# Reading a minibinder interface on a ROK family protein

The target is a ROK family protein from Micromonosporaceae.

Target sequence: MRALRDPKYDVAVDNDANLSALAEHRYGAYAGTANLVYLTGELGIGAGVVVDGRLLRGGRGFSGEIGHLQLDPAGPLCPCGRVGCLEALAGVRAIIARVMPDAEADGPVTDFAPEIDEVVRRARRADAATLAALTAVGRHLGHGVSILANLVNPDVVVLGGNFVPLSPWLLPAAESELAARAVAPDAGGCKLVASALGPGAAATGGAARALAAVDAGHLPPLPA

Starting binder sequence: SNTLPIPVKVILRQIDFNGELSSEIYEKTFLYNPYKPGAREELFEQLVEFMFDSSEEYKRKQRR

Co-folded model of the target and the binder:
Amino acid sequence: MRALRDPKYDVAVDNDANLSALAEHRYGAYAGTANLVYLTGELGIGAGVVVDGRLLRGGRGFSGEIGHLQLDPAGPLCPCGRVGCLEALAGVRAIIARVMPDAEADGPVTDFAPEIDEVVRRARRADAATLAALTAVGRHLGHGVSILANLVNPDVVVLGGNFVPLSPWLLPAAESELAARAVAPDAGGCKLVASALGPGAAATGGAARALAAVDAGHLPPLPA
Amino acid sequence: SNTLPIPVKVILRQIDFNGELSSEIYEKTFLYNPYKPGAREELFEQLVEFMFDSSEEYKRKQRR
């Protein structure tokens, strides 16, 4: 999202992952954390990165595209045209394909809540195939997070979007894989957690950013 | 232009799957008096509501 305001006040809004990272930085369980990564699986895998209390923007506004990092050169074809991307291994579509091979996961669908609810139901019933699939996806997530940990050294990585309801089954393998791959043992360990903010996180982050832009503009003098 | 309350116009454009700005535009103007008690918190809540509602409407349109 990009916001523009009336000529007196200029307001800009970011993509959903960056806005959610701001919301987690300001209002989440780890609010005030200077180095935070938000990793979400909604329309794909997106990441928002806060370093030293500020969003990492990249040179042209494209940063945190970890979903398209190649984790497995022999892995599946990603919709982006590459092979073995984190998104192709651990994204919501990959989860659905592993657990519910008859479901239509490939296409322009932007709401996978019903499919994720079914995956949760099967996991709660301890369905062996579902638990194995979530463990495998958890390892891929932990692999991707370890790359972020080694590059950015965040204090916390917050899982958002469709990863949240799945986190009880994703986190154990993801934490193990992160621990095995993180290089800096004296960094105190990167925490990997599920978001507590719920579905409005991006809107909350956008509102906070818009309000900060208003605060940074020229305010009229106080009334006499 | 220096009279209170001041108009704050917010224009939202969703970024599509390719990282490009969508042609869909959502806009709303809020009247904001930064010196009125509680006004900042009220504007924040209004902005949250607008951005959430706009995002949900955009998602509904993308399904069809």

Every structure here is a prediction, and every statement about binding is inferred from those models, with nothing measured.

## The binder's helix and first strand

Variant 1, K9T/I11L/F44M, ranks worse than the starting design, which remains the reference that each new variant is built on and compared with. On the binder's helix, F44 rests against target Y27, A207, A208 and L211. M44 keeps these partners and adds T204, but the binder shifts and its L4 leaves target P223. Strand positions 9 and 11 have no lasting contact before or after, so a flexible methionine may simply seat the helix less well than a rigid ring.

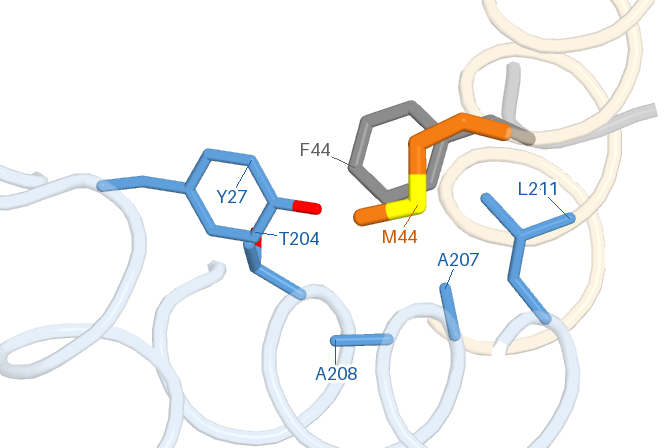
F44M is shown with target Y27, T204, A207, A208 and L211, the old side chain in gray, the new one in orange and the target in blue. The close-ups each come from a single predicted structure, whose polar contacts are dashed; the text goes by what most predictions agree on, which may be fewer bonds.

With K9N/I11R/K61R, variant 2, predicted binding is stronger, and this becomes the reference. On the first strand, N9 now brushes target P7 and Y9, and binder V8 gains contact with Y9. R11 sits near target R5, an unpromising pairing of positive charges, while R61 on the helix finds no partner. The strand may be settling closer to the target, though no single swap can be credited.

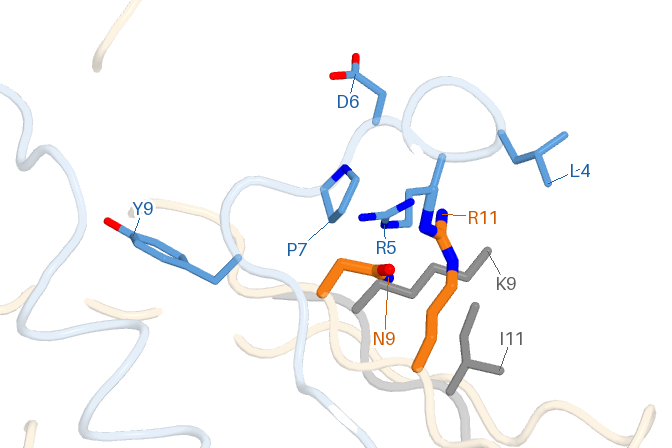
I11R and K9N are shown with target L4, R5, D6, P7 and Y9.

Variant 3, Y32M/M51A/R63K, ranks far worse, and the binder can no longer be placed reliably. In the reference, Y32 on the second strand covers target V214, M51 on the helix lies over A203, G206 and A207, and R63 only grazes T110 and D111. Alanine and glycine leave a shallow surface that a partner must reach across, so shortening M51 is a plausible cost, as is losing the Y32 ring.

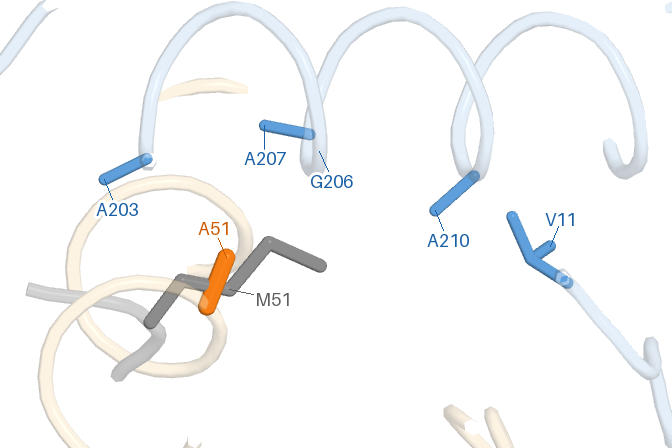
M51A is shown with target V11, A203, G206, A207 and A210.

## Loops and strand contacts

Predicted binding is greatly reduced in variant 4, P5S/F17E. Neither of these loop residues holds a steady target contact in the reference. E17 now skims target L43, and binder R63 gains a salt bridge to target D111. These contacts do not explain the drop.

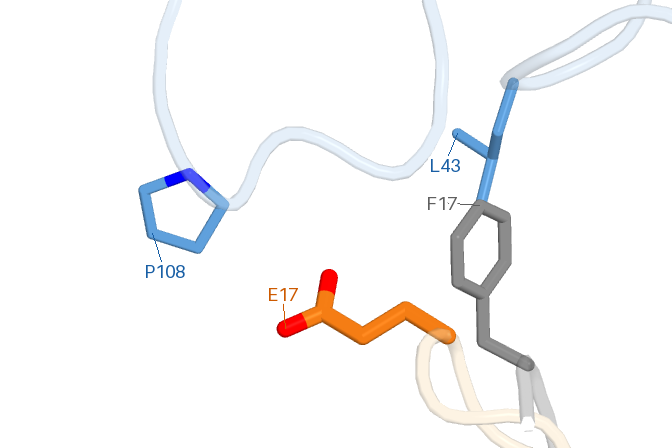
F17E is shown with target L43 and P108.

For variant 5, N2D/V10I, predicted binding is essentially unchanged, and neither swap is kept. D2 gives up the contact that N2 makes with target P220, and the larger I10 moves from target V11 to Y9. Binder L12 gains contact with target V13, binder R13 forms a backbone hydrogen bond to it, and binder L47 reaches A210, but binder V8 leaves V214. Gains and losses may cancel.

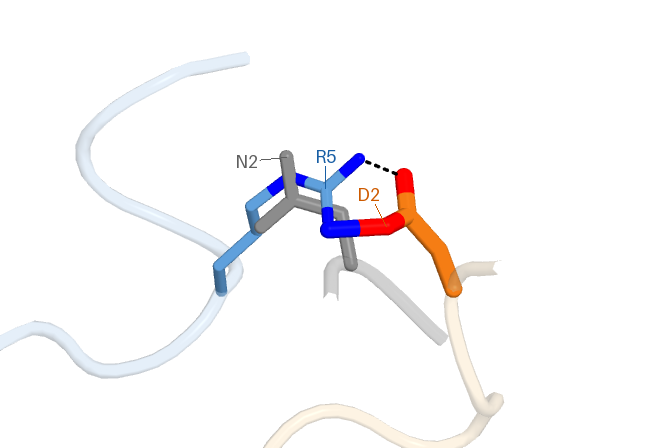
N2D is shown near target R5, with the old binder laid onto the new pose.

## Along the target's helix and edge strand

R40T/L47F, variant 6, ranks far worse. Both positions are on the binder's helix. R40 leans on target L211 and forms a salt bridge with D215, although it also lies near the positive R26; T40 keeps only L211. F47 extends the leucine's contact with A207 to A210, L211 and V214, but the binder moves, its V8 leaving V214 and its L43 leaving L211. The ring may be crowding out its neighbors just as a charge anchor disappears.

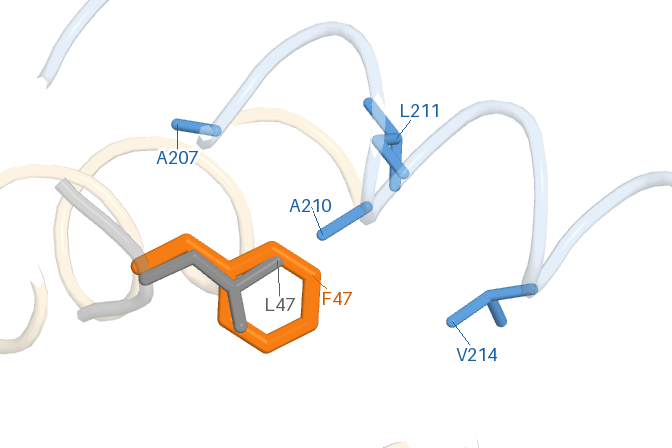
L47F is shown with target A207, A210, L211 and V214.

Variant 7, R13K/L43Q, has weaker predicted binding. K13 loses the strand's light touch on target V13. On the helix, Q43 still meets target L211, as binder Y32 now does too. A polar amide is probably a poorer neighbor for that leucine than L43, though the swaps are not separated.

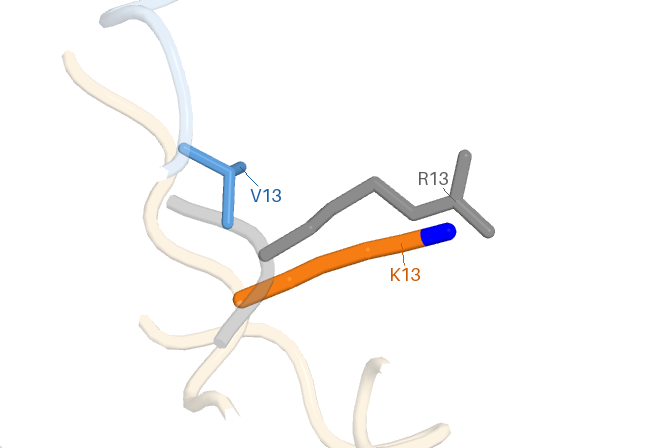
R13K is shown with target V13.

Predicted binding is also reduced by R11L/R63A, variant 8. L11 escapes the positive charge of target R5, and instead contacts target L4 and makes a backbone hydrogen bond to it. However, binder V8 loses target Y9, and A63 retains only a faint contact with T110. Removing an apparent repulsion is not enough here, perhaps because the strand is drawn into a less useful position.

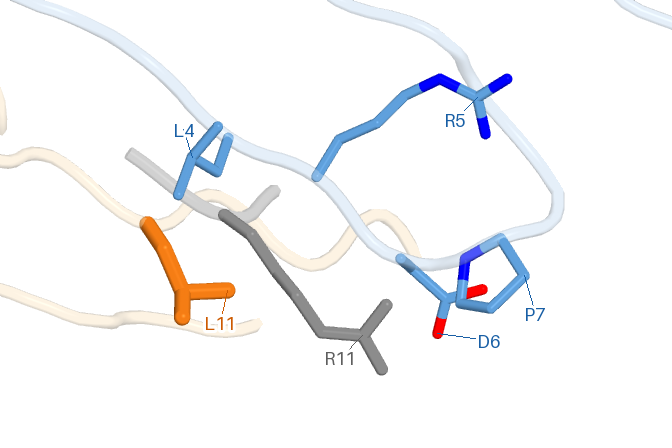
R11L is shown with target L4, R5, D6 and P7.

## The target's tail and the hydrophobic center

Variant 9, Y35M/M51Y, ranks far below the reference. Binder Y35, in a loop, hydrogen-bonds to the backbone of target P220 and rests on L222, and M35 does neither. Y51 keeps target A203 and G206 but trades A207 for V11. The lost hold on the target's tail and a bulky ring on a shallow surface could both contribute.

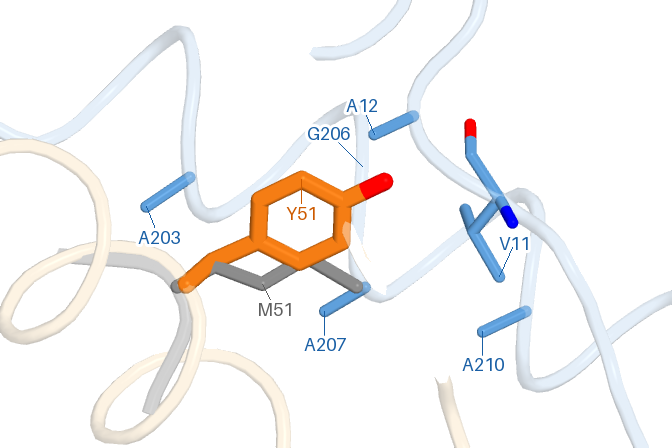
M51Y is shown with target V11, A12, A203, G206, A207 and A210.

P7W/V8L, variant 10, weakens predicted binding. Binder P7 lightly touches target Y9, whereas W7 only skims R5 and D6, leaving its large ring with little to bury against. L8 keeps target V214 but loses Y9. Binder R63 gains contact with D111, which apparently does not offset the strand's loss of Y9.

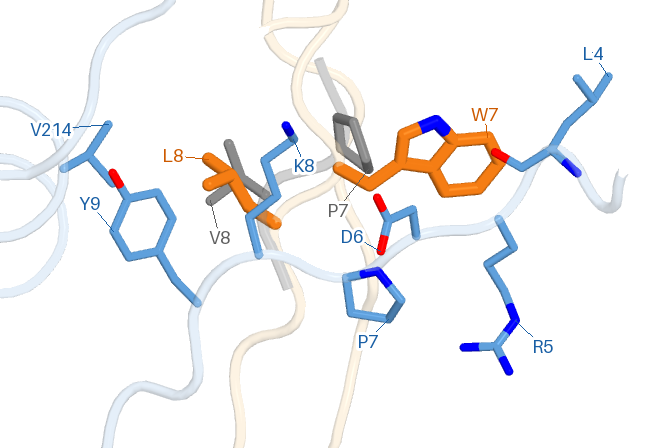
V8L and P7W are shown with target residues L4 through Y9, and V214.

Variant 11, Y35L/L43M/F44R, ranks far worse and yields no dependable model of the complex. It removes the Y35 hydrogen bond to target P220 and alters both L43 and F44, which lie against target L211. Putting a charged arginine into the largely nonpolar site of F44 is a likely cost, but there are no new contacts to check this against.

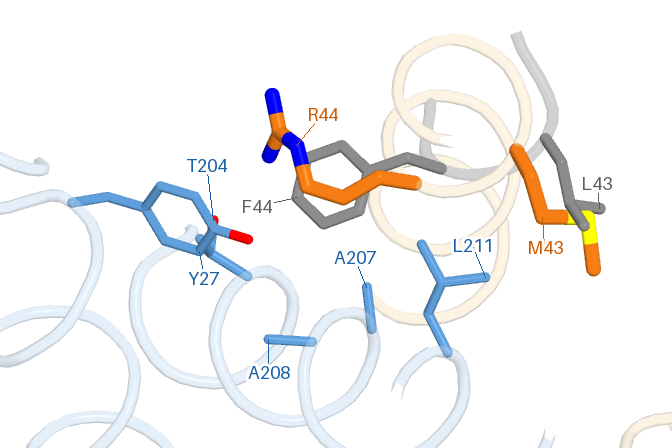
F44R and L43M are shown with target Y27, T204, A207, A208 and L211.

Predicted binding falls sharply with L47G/R63K, variant 12. G47 hardly reaches target A207, the binder repositions, and its L43 and V8 lose L211 and Y9 respectively. K63 gains a salt bridge to target D111, binder N9 and R11 engage Y9, and binder V48 reaches A203. These additions do not appear to make up for glycine, which leaves a gap and tends to destabilize helices.

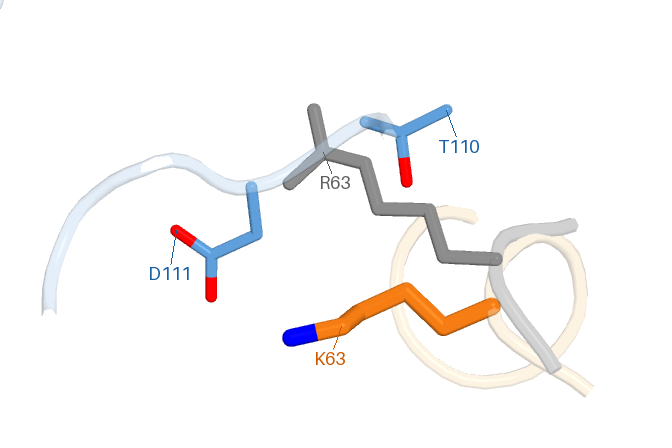
R63K is shown with target T110 and D111, with the old binder laid onto the new pose.

Variant 13, P7F/F44L/M51F, also ranks much worse. F7 contacts target D6 in place of Y9, and the smaller L44 loses A208. F51 adds target A210 to the methionine's partners, and binder L47 gains L211. Every new side chain is hydrophobic, which suggests that shape matters as well as greasiness.

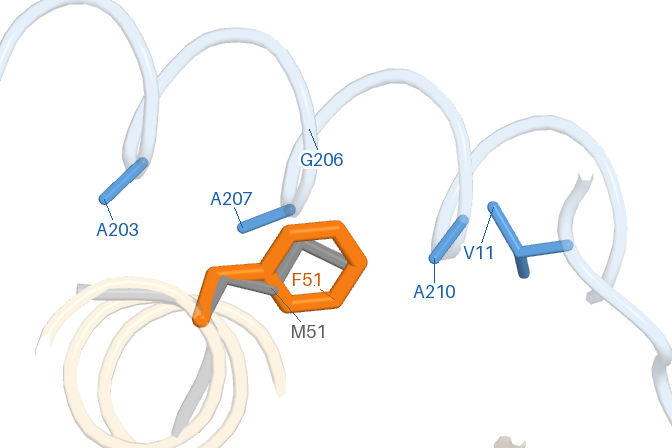
M51F is shown with target V11, A203, G206, A207 and A210.

In variant 14, Y35F/L47Y, predicted binding is weaker. F35 sits against target P220 and L222 but lacks the hydroxyl needed for the hydrogen bond. Y47 spreads over target A207, A210 and L211, and binder L12 gains V13. As with F47, binder V8 comes off target V214, again hinting that a ring at 47 crowds this region.

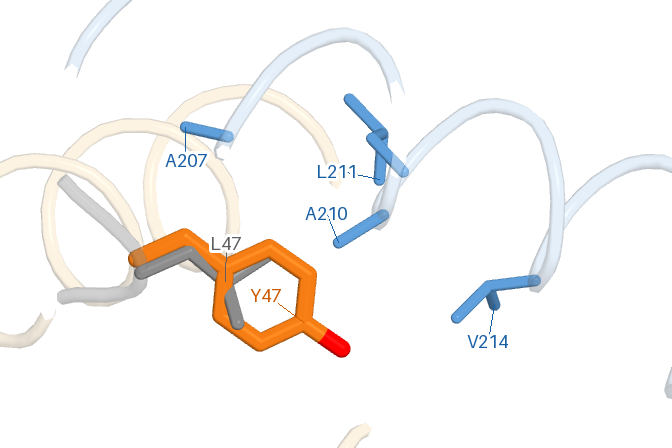
L47Y is shown with target A207, A210, L211 and V214.

## The paired strands and the flanking helix

V8A/R11Y/R40H, variant 15, ranks far worse, with no trustworthy placement of the binder. Alanine shortens the side chain that spans target Y9 and V214, tyrosine replaces the arginine near target R5, and histidine, shorter and mostly neutral, is ill suited to the salt bridge with D215. Their separate effects cannot be read from this model.

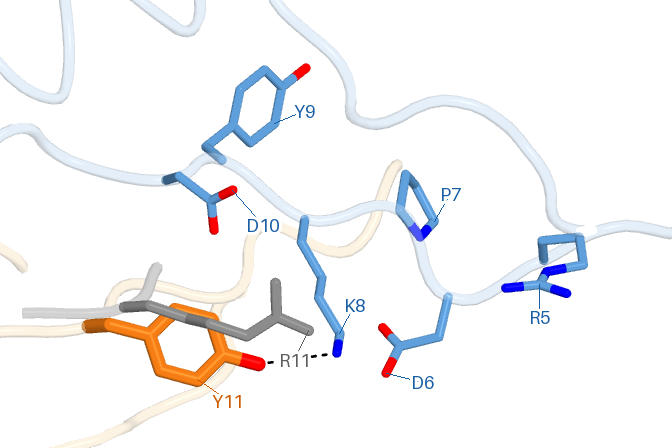
R11Y is shown with target R5, D6, P7, K8, Y9 and D10.

Variant 16, V10I/Q14Y, improves predicted binding and becomes the reference. I10 again moves from target V11 to Y9, and Y14 rests on target V13, where Q14 had no stable partner. Binder L12 also meets V13, and binder R13 makes backbone hydrogen bonds with V11 and V13, so the strands pair as in a shared β-sheet. Binder V8 and F52 lose V214 and G200 respectively. Both new residues suit β-strands. Since V10I brought no net gain alongside N2D, Y14 may be important, but it is never tested alone.

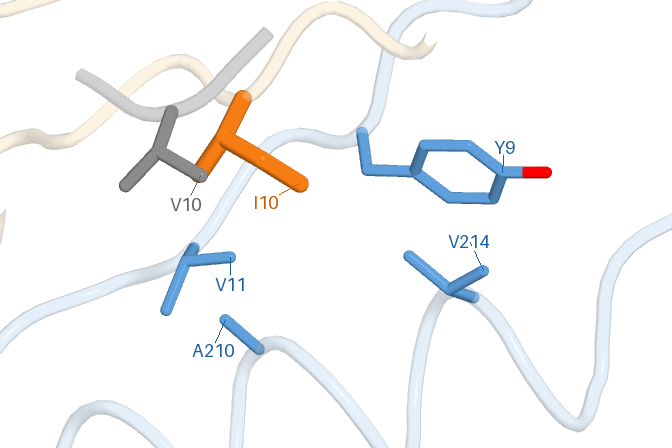
V10I is shown with target Y9, V11, A210 and V214.

Against this new reference, N9L/R40N, variant 17, has far weaker predicted binding. N9 makes backbone hydrogen bonds with target P7 and Y9 and touches K8, whereas L9 merely grazes R5. N40 keeps target L211 but turns the D215 salt bridge into a neutral hydrogen bond. The binder shifts, gaining contacts at target V214, D215 and P220 while its V8, I10 and R11 all let go of Y9. The strand pairing seems to be coming undone.

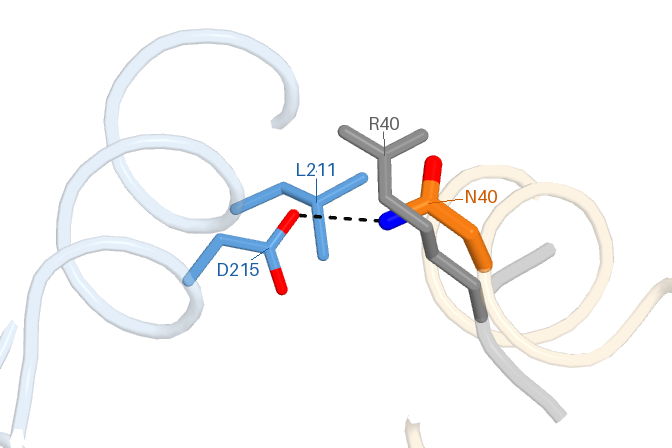
R40N is shown with target L211 and D215.

Variant 18, L47F/M51Y, ranks far worse. F47 adds target V214 to A207, A210 and L211, while Y51 gains target L19 and, as before, loses A207. Binder Y32 picks up L219, but binder L43 and L4 lose L211 and P223 respectively. The rings probably hold the helix away from its best fit.

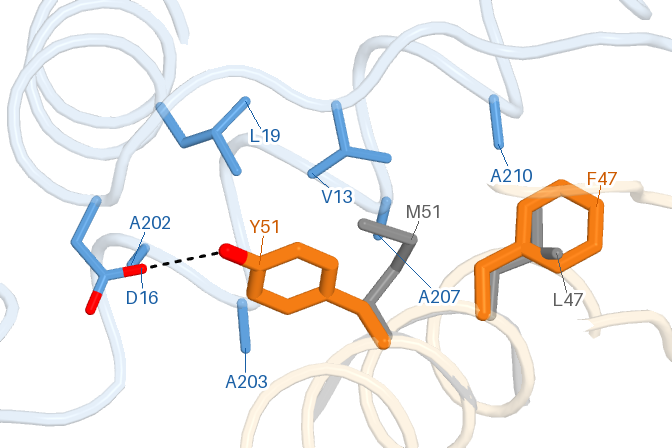
M51Y and L47F are shown with target V13, D16, L19, A202, A203, A207 and A210.

## What this target wants from a binder

The best design is variant 16, carrying K9N/V10I/I11R/Q14Y/K61R. It ranks far better than the start, and its interface is predicted with confidence.

Final binder sequence: SNTLPIPVNIRLRYIDFNGELSSEIYEKTFLYNPYKPGAREELFEQLVEFMFDSSEEYKRRQRR

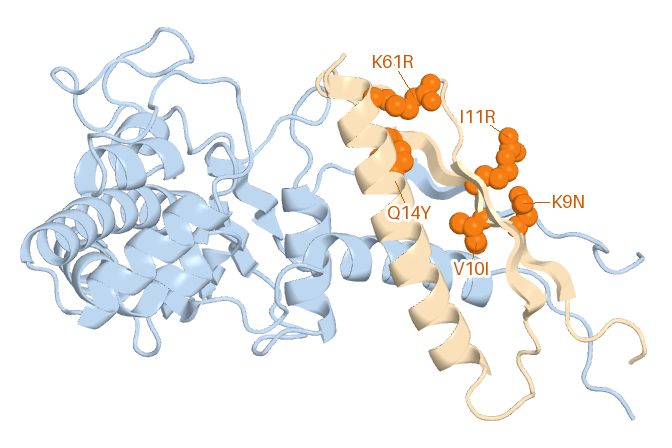
The whole final complex has the target in pale blue and the binder in pale orange, with side chains that differ from the start as orange spheres.

The predictions favor a binder strand that pairs with the target from P7 to V13. Binder N9, R11, R13 and I15 supply backbone hydrogen bonds, and R11 now also forms a salt bridge with target D10. Hydrophobic, strand-friendly side chains complete this surface, with V8 and I10 on target Y9, and L12 and Y14 on V13.

They also favor a closely fitted, nonpolar helix face against target A203 to L211: an aromatic ring at binder 44, leucines at 43 and 47, and a flexible methionine at 51. At the margins, binder R40 supplies a long positive side chain for target D215, Y32 covers V214, and Y35 offers a ring and hydroxyl to the tail around P220.

The models argue against rings at binder 7, 47 or 51, against stripping back 47 or 51, against polar or charged residues at 43 or 44, and against replacing R40 or Y35. Every variant changes several residues, so these preferences are inferences. Extra contacts, including a salt bridge from binder 63 to target D111, do not rescue designs whose central fit is disturbed.